Student: The target is an IS200/IS605 family transposase from Chitinophagaceae: MGHTLNKSWIHVVWSTKKRQPFILPEIERYLYSELARLFEDQGCQLLALNGMPDHIHALIGPRLDRAVSDTMHRVKGASAHWMNRQSVPGGPFAWQTGYAVISVSHDIVRRVVGYIEHQKEHHQKIVFAQEWAQYEALGATWP

The starting minibinder is: QLPSFIKSEYQKLAFEILLERLLPEGLTEEQVKELFVNKKKENGHNFFPPEEIKEIIEKFRKQ

Predicted structure:
């Protein structure tokens, strides 16, 4: 009798188009709630979600029977549509193409939750462009 | 071995993290369970953003 045990976690990061600061304080709480609902609709457990006016970090437990790309396509598409109904200043709202996906081991999941929840404090010290470059360097160091 | 209100190992971890945040503030495990269950019923997810956690703690302190 077989069954699948899924204990995988991924850290996903994505930004607004051209890193424009569309996610203003007055809409942020509502967008985060909509993103949580959208991830749940995709069957993903959302463990942490936070960000800045120009980008989002999420820690999710993905489905094994669905590509992460399909999940992100649906969540980004639906949330962009939702944002455009909110009359975002400087609109229309769009996400930047692409996202980072970083696997998270069980041992460090709580540390990653903390990192995500302190995003506002973190970006008092570094800008998103520097953070993104760090993710690219991790991927670029493999043979 | 999962409590009846927890349907996955993912939800178990989410609930454990919520406990870790709220038990030190004086809430009981039963109060945290009620928050977790009601969040799902009311919002379709059981994610608690940091701002909501702060509001829960502030409301508890005023009782």
């Amino acid at each position: 009798m077989g069954h699948t045990l899924n204990k995988s976690w991924i850290h996903v990061v994505w930004s607004t188009k051209k890193r424009q600061p569309f996610i203003l304080p007055e809409i942020e709480r509502y967008l985060y709630s909509e993103l949580a609902r959208l991830f749940e609709d995709q069957g993903c457990q959302l463990l942490a979600l936070n960000g800045m006016p120009d980008h989002i970090h999420a820690l999710i437990g993905p489905r094994l029977d669905r590509a992460v790309s399909d999940t992100m396509h649906r969540v980004k598409g639906a949330s962009a549509h939702w944002m455009n109904r909110q009359s975002v200043p400087g609109g229309p709202f769009a996400w930047q193409t692409g996202y980072a996906v970083i696997s998270v081991s069980h041992d460090i999941v709580r540390r990653v939750v903390g990192y995500i929840e302190h995003q506002k404090e973190h970006h008092q010290k570094i800008v998103f462009a520097q953070e993104w470059a760090q993710y690219e360097a991790l991927g670029a160091t493999w043979p | 071995q999962l409590p009846s209100f927890i349907k996955s190992e993912y939800q178990k971890l989410a609930f454990e993290i919520l406990l870790e945040r709220l038990l030190p503030e004086g809430l009981t495990e039963e109060q945290v369970k009620e928050l977790f269950v009601n969040k799902k019923k009311e919002n379709g997810h059981n994610f608690f953003p940091p701002e909501e956690i702060k509001e829960i703690i502030e409301k508890f302190r005023k009782q």

Tutor: All structures and outcomes here are computed, not measured in experiments.

Student: Give me a call on the binder replacement F47I: keep, cut, or indifferent?

Tutor: Indifferent; predicted binding is flat. In the binder's loop, F47 rests against target A36, L46, A48 and L49. Isoleucine keeps the first two and adds target L47, apparently a fair hydrophobic exchange. The starting design remains the baseline.

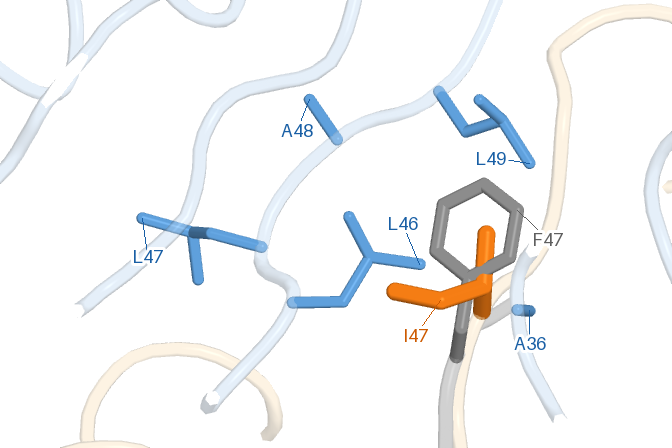
F47I beside target A36 and L46 to L49, with the old side chain gray, the new one orange and target residues blue. Here and below, any dashes link polar atoms that lie close in one sampled model; the discussion ignores those that don't recur across predictions.

Student: After F47H with E55D, does the binder attach better?

Tutor: No, it is predicted to attach about as before. Histidine keeps phenylalanine's contacts except target A36, while the shorter D55 in helix 3 loses a salt bridge to target R29. Neither contact seems essential, and the baseline stays.

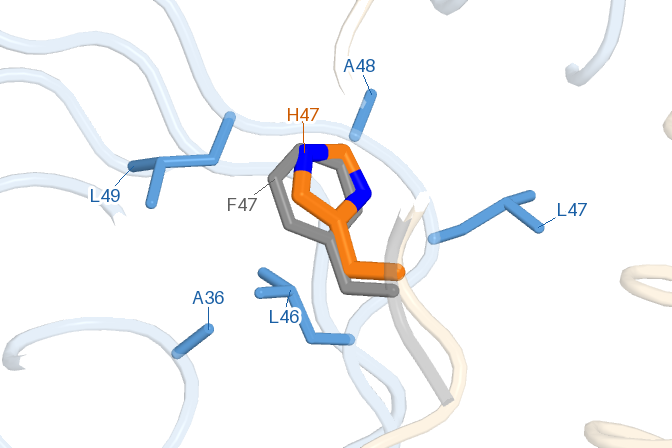
F47H beside target A36 and L46 to L49.

Student: Any binding penalty from Y10L, E16G and N46P?

Tutor: Yes, a predicted penalty, and the variant cannot be placed reliably. In helix 1, binder Y10 hydrogen-bonds to target N6 and S8, and binder E16 pairs with target R110; the loop's N46 grazes target Q45. Lost polar bonds or altered backbone flexibility could be responsible.

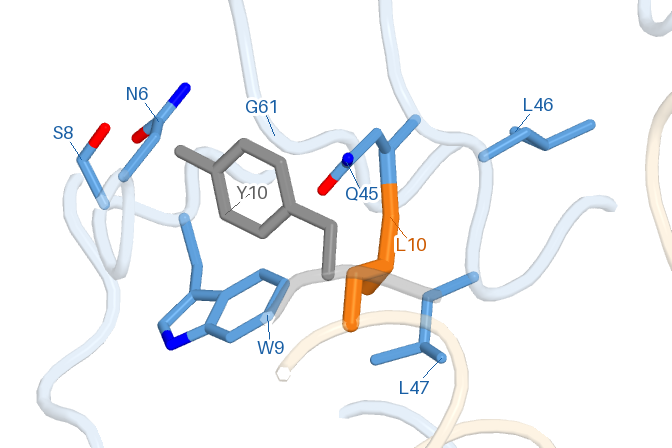
Y10L with target N6, S8, W9, Q45 and G61.

Student: Does Q11E tend to improve or spoil binding?

Tutor: It tends to improve predicted binding and enters the baseline. Either side chain at this helix 1 position only brushes target Q45. Binder Y10 gains contact with target P62 while other contacts fade, so the reason is unclear.

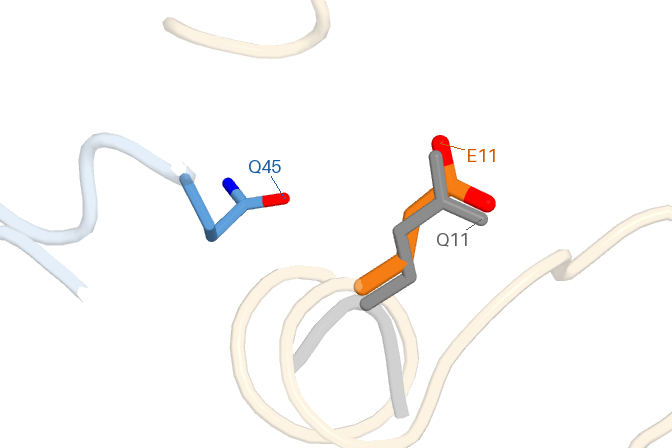
Q11E beside target Q45.

Student: What is the expected affinity change for F47Y?

Tutor: A predicted increase, so it carries forward. The ring still lies along the target strand from L46 to L49, though it leaves A36. Tyrosine adds hydrogen bonds to target E117 and the L49 backbone, suggesting that this hydrophobic patch suits a ring with a polar tip.

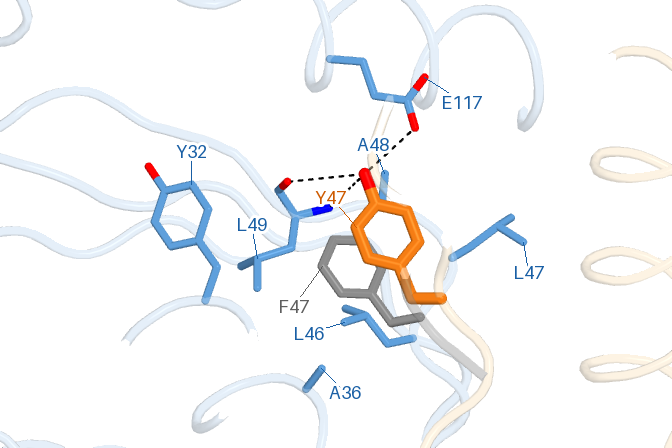
F47Y with target Y32, A36, L46 to L49 and E117.

Student: Keep, cut, or indifferent on Y10R with H45Y?

Tutor: Keep both; modelled binding improves. Binder R10 gives up tyrosine's hydrogen bonds to target N6 and S8 but bonds to the backbone of target G43, G61 and P62. In the loop, H45 touches only target A36, whereas Y45 also reaches R37 and hydrogen-bonds to S33 on that target helix. This step cannot separate their contributions.

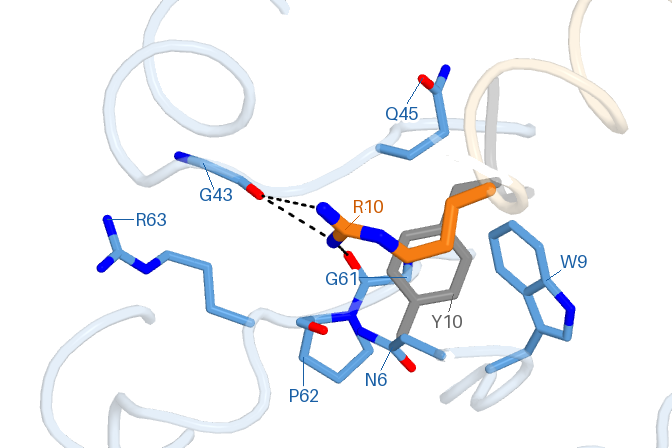
Y10R with target N6, W9, G43, Q45, G61 and P62.

Student: Does the binder attach better after K40R and N46G?

Tutor: No, it is predicted to attach far less well. Position 40 in helix 2 loses its salt bridge to target E40, and position 46 loses the hydrogen bond it now makes to target Q45. Glycine may also loosen the loop between binder Y45 and Y47.

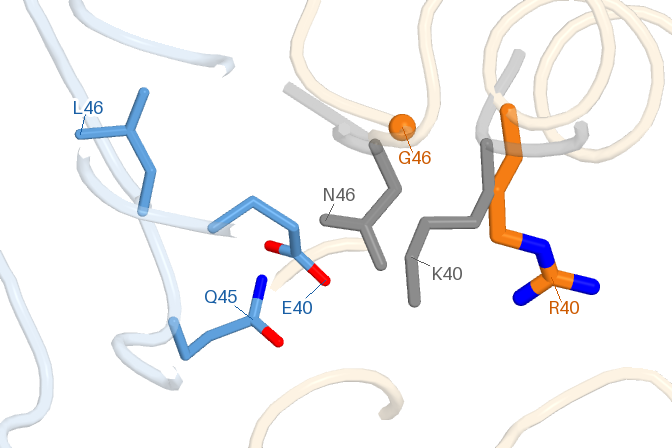
N46G and K40R with target E40, Q45 and L46.

Student: Any penalty from K39H?

Tutor: Yes, a computed penalty. Neither residue at this helix 2 position steadily touches the target, so the effect is probably indirect. Contacts shuffle elsewhere, with binder R10 losing its bond to target G43, but they give no clear explanation.

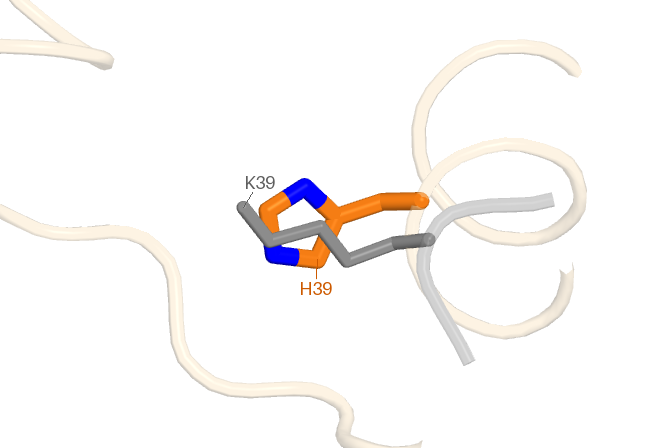
K39H, with no target residue close enough to draw.

Student: Do E9L and L13A together improve or spoil binding?

Tutor: They spoil predicted binding badly. In helix 1, E9 leans on target L5 and L13 on target W9, and neither replacement holds a contact. The binder shifts, and its E16 loses the salt bridge to target R110. Leucine's bulk at 13 may help seat the helix, though E9L could share the blame.

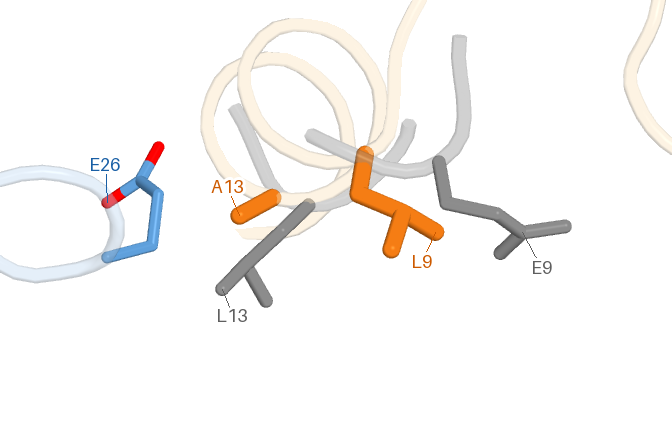
L13A and E9L with target E26, the old binder overlaid on the variant's pose.

Student: What affinity change is expected for R10M?

Tutor: None to speak of is predicted, so R10 stays. Methionine lacks arginine's bonds to the target backbone but still lies against target N6, W9, Q45 and G61, and adds S8. Those bonds appear dispensable.

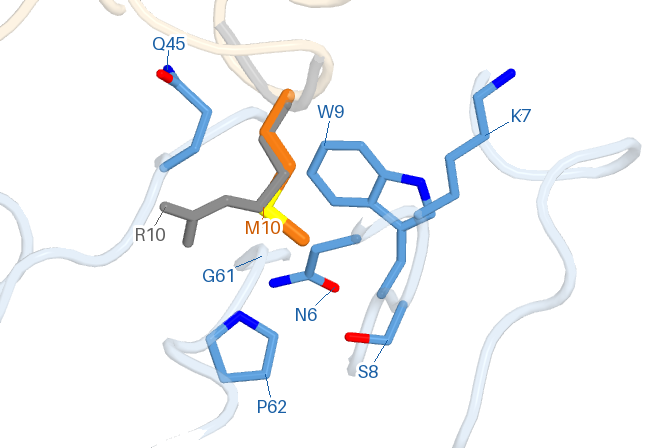
R10M with target N6, S8, W9, Q45 and G61.

Student: Your call on R10G, E20D and K40R?

Tutor: Indifferent; computed binding is flat and the baseline stands. Glycine hardly reaches the target, though new contacts from binder E9 and I17 may compensate. D20 in helix 1 and R40 keep their charges and their respective bridges to target R110 and E40. That makes N46G the likelier culprit in its earlier pairing with K40R.

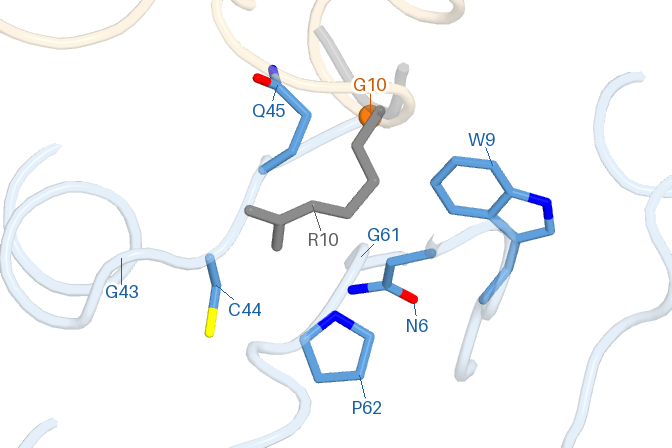
R10G with target N6, W9, G43, Q45, G61 and P62.

Student: With R21A and Y47F, does it attach better?

Tutor: No, far less well in the prediction, with no dependable placement. Binder R21, in helix 1, forms a salt bridge with target E117, and binder Y47 hydrogen-bonds to the same residue. Removing both partners of that carboxylate plausibly costs an anchor.

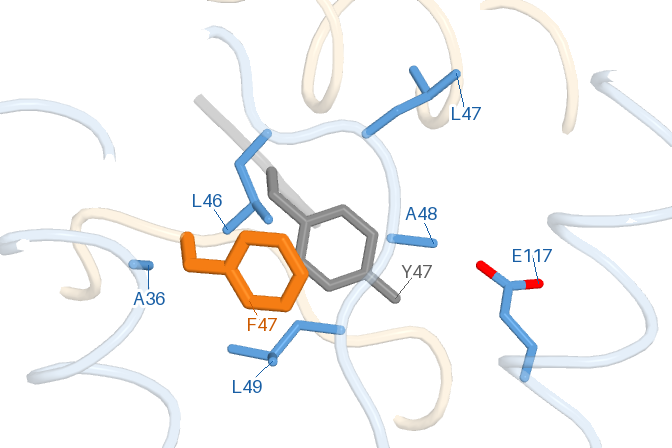
Y47F with target A36, L46 to L49 and E117.

Student: Any penalty from L23A, N43F and E51D?

Tutor: None; it's a predicted bonus, and all three join the baseline. Positions 23 in helix 1 and 51 in helix 3 have no lasting target contact before or after, and 43 in helix 2 only skims target R37 either way. Binder E11 settles against target Q45, but that hardly explains the gain.

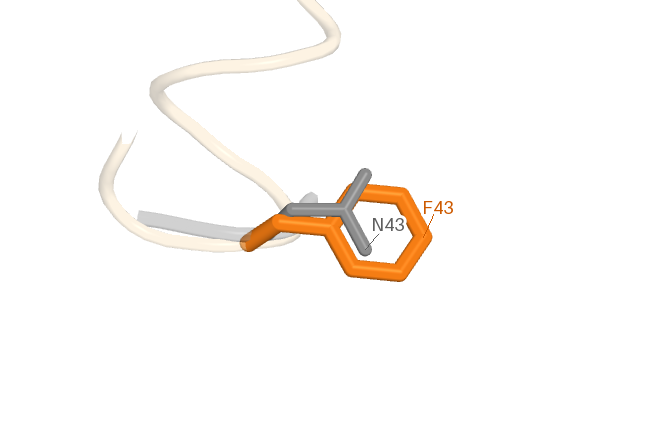
N43F, with no target residue close enough to draw.

Student: Do R10N, N46F and Y47F tend to improve or spoil binding?

Tutor: They spoil modelled binding severely. Binder N10 retains only target W9 and Q45, while the phenylalanines lose the hydrogen bonds to target Q45 and E117. Since position 10 tolerates even glycine in another combination, the loop replacements look more suspect.

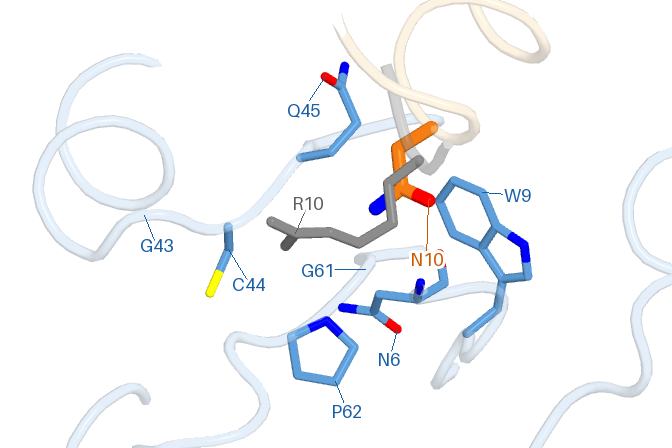
R10N with target N6, W9, G43, Q45, G61 and P62.

Student: What is the expected affinity change for Y47F with I56V?

Tutor: A large predicted decrease. F47 still covers the target strand but loses target E117, and position 56 in helix 3 has no steady target contact either way. The missing hydroxyl fits the earlier F47Y gain, although the smaller valine might also disturb the binder's own packing.

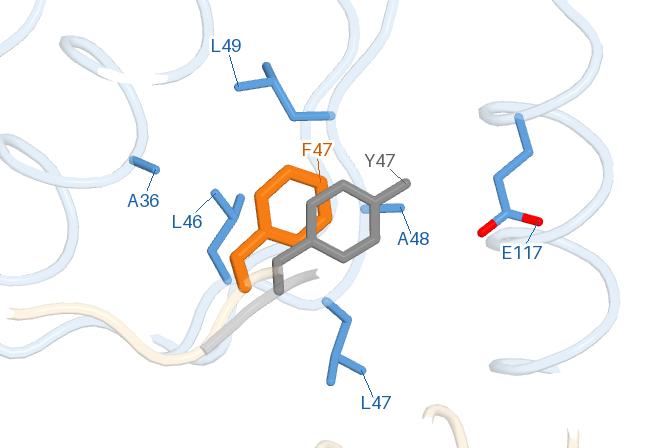
Y47F beside target A36, L46 to L49 and E117.

Student: Keep, cut, or indifferent on N46H?

Tutor: Cut; predicted binding worsens sharply, and the binder's position becomes uncertain. Binder N46 hydrogen-bonds to target Q45. Histidine can form hydrogen bonds too, so asparagine's particular size or backbone preferences probably matter.

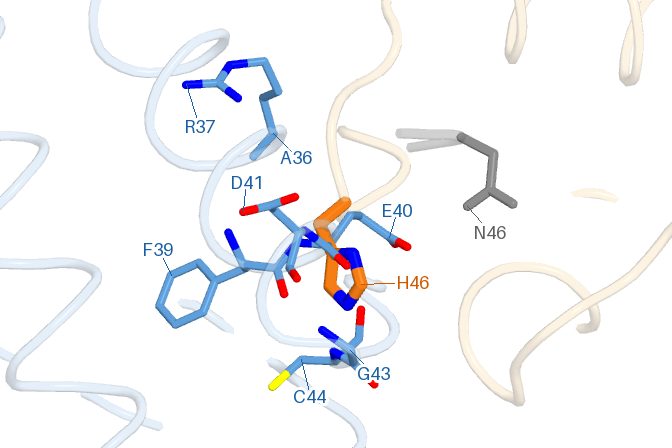
N46H overlaid on the baseline pose, with target A36, R37, E40 and C44.

Student: Does it attach better after R10I, R21S and P50K?

Tutor: No, predicted attachment is far weaker, and no trustworthy arrangement emerges. In the baseline, R10 bonds to the target backbone, while R21 and helix 3's P50 both meet target E117. Disturbing that site again is a plausible cause, though no replacement is isolated.

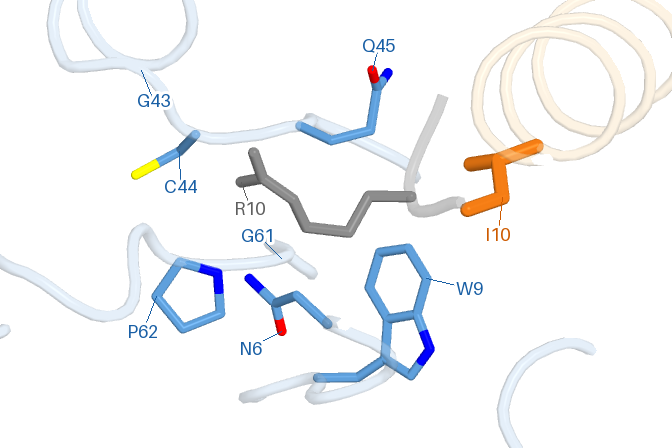
R10I overlaid on the baseline pose, with target N6, W9, G43, Q45, G61 and P62.

Student: Which design comes out best?

Tutor: The one carrying Y10R, Q11E, L23A, N43F, H45Y, F47Y and E51D, predicted to bind far better than the start: QLPSFIKSEREKLAFEILLERLAPEGLTEEQVKELFVNKKKEFGYNYFPPDEIKEIIEKFRKQ

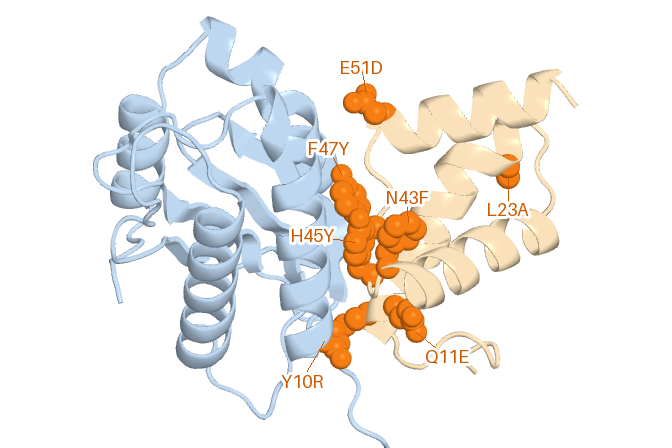
The final complex, with the target pale blue, the binder pale orange and side chains that differ from the start as orange spheres.

Student: What does this target want from a binder?

Tutor: The predictions most clearly favor two loop residues: tyrosine at 47, covering target L46 to L49 and bonding to E117, and asparagine at 46, bonding to target Q45. Tyrosine at 45 fits against the target helix around A36, though it is never tested alone.

Along helix 1, they favor E11 and appear to favor a bulky hydrophobic residue at 13 against target W9, acids at 16 and 20 facing target R110, and arginine at 21 facing target E117. A positive side chain at binder position 40 complements target E40. Position 10 seems tolerant despite its many contacts.

They argue against replacing binder N46, putting histidine at 39, combining E9L with L13A, or stripping target E117 of its partners.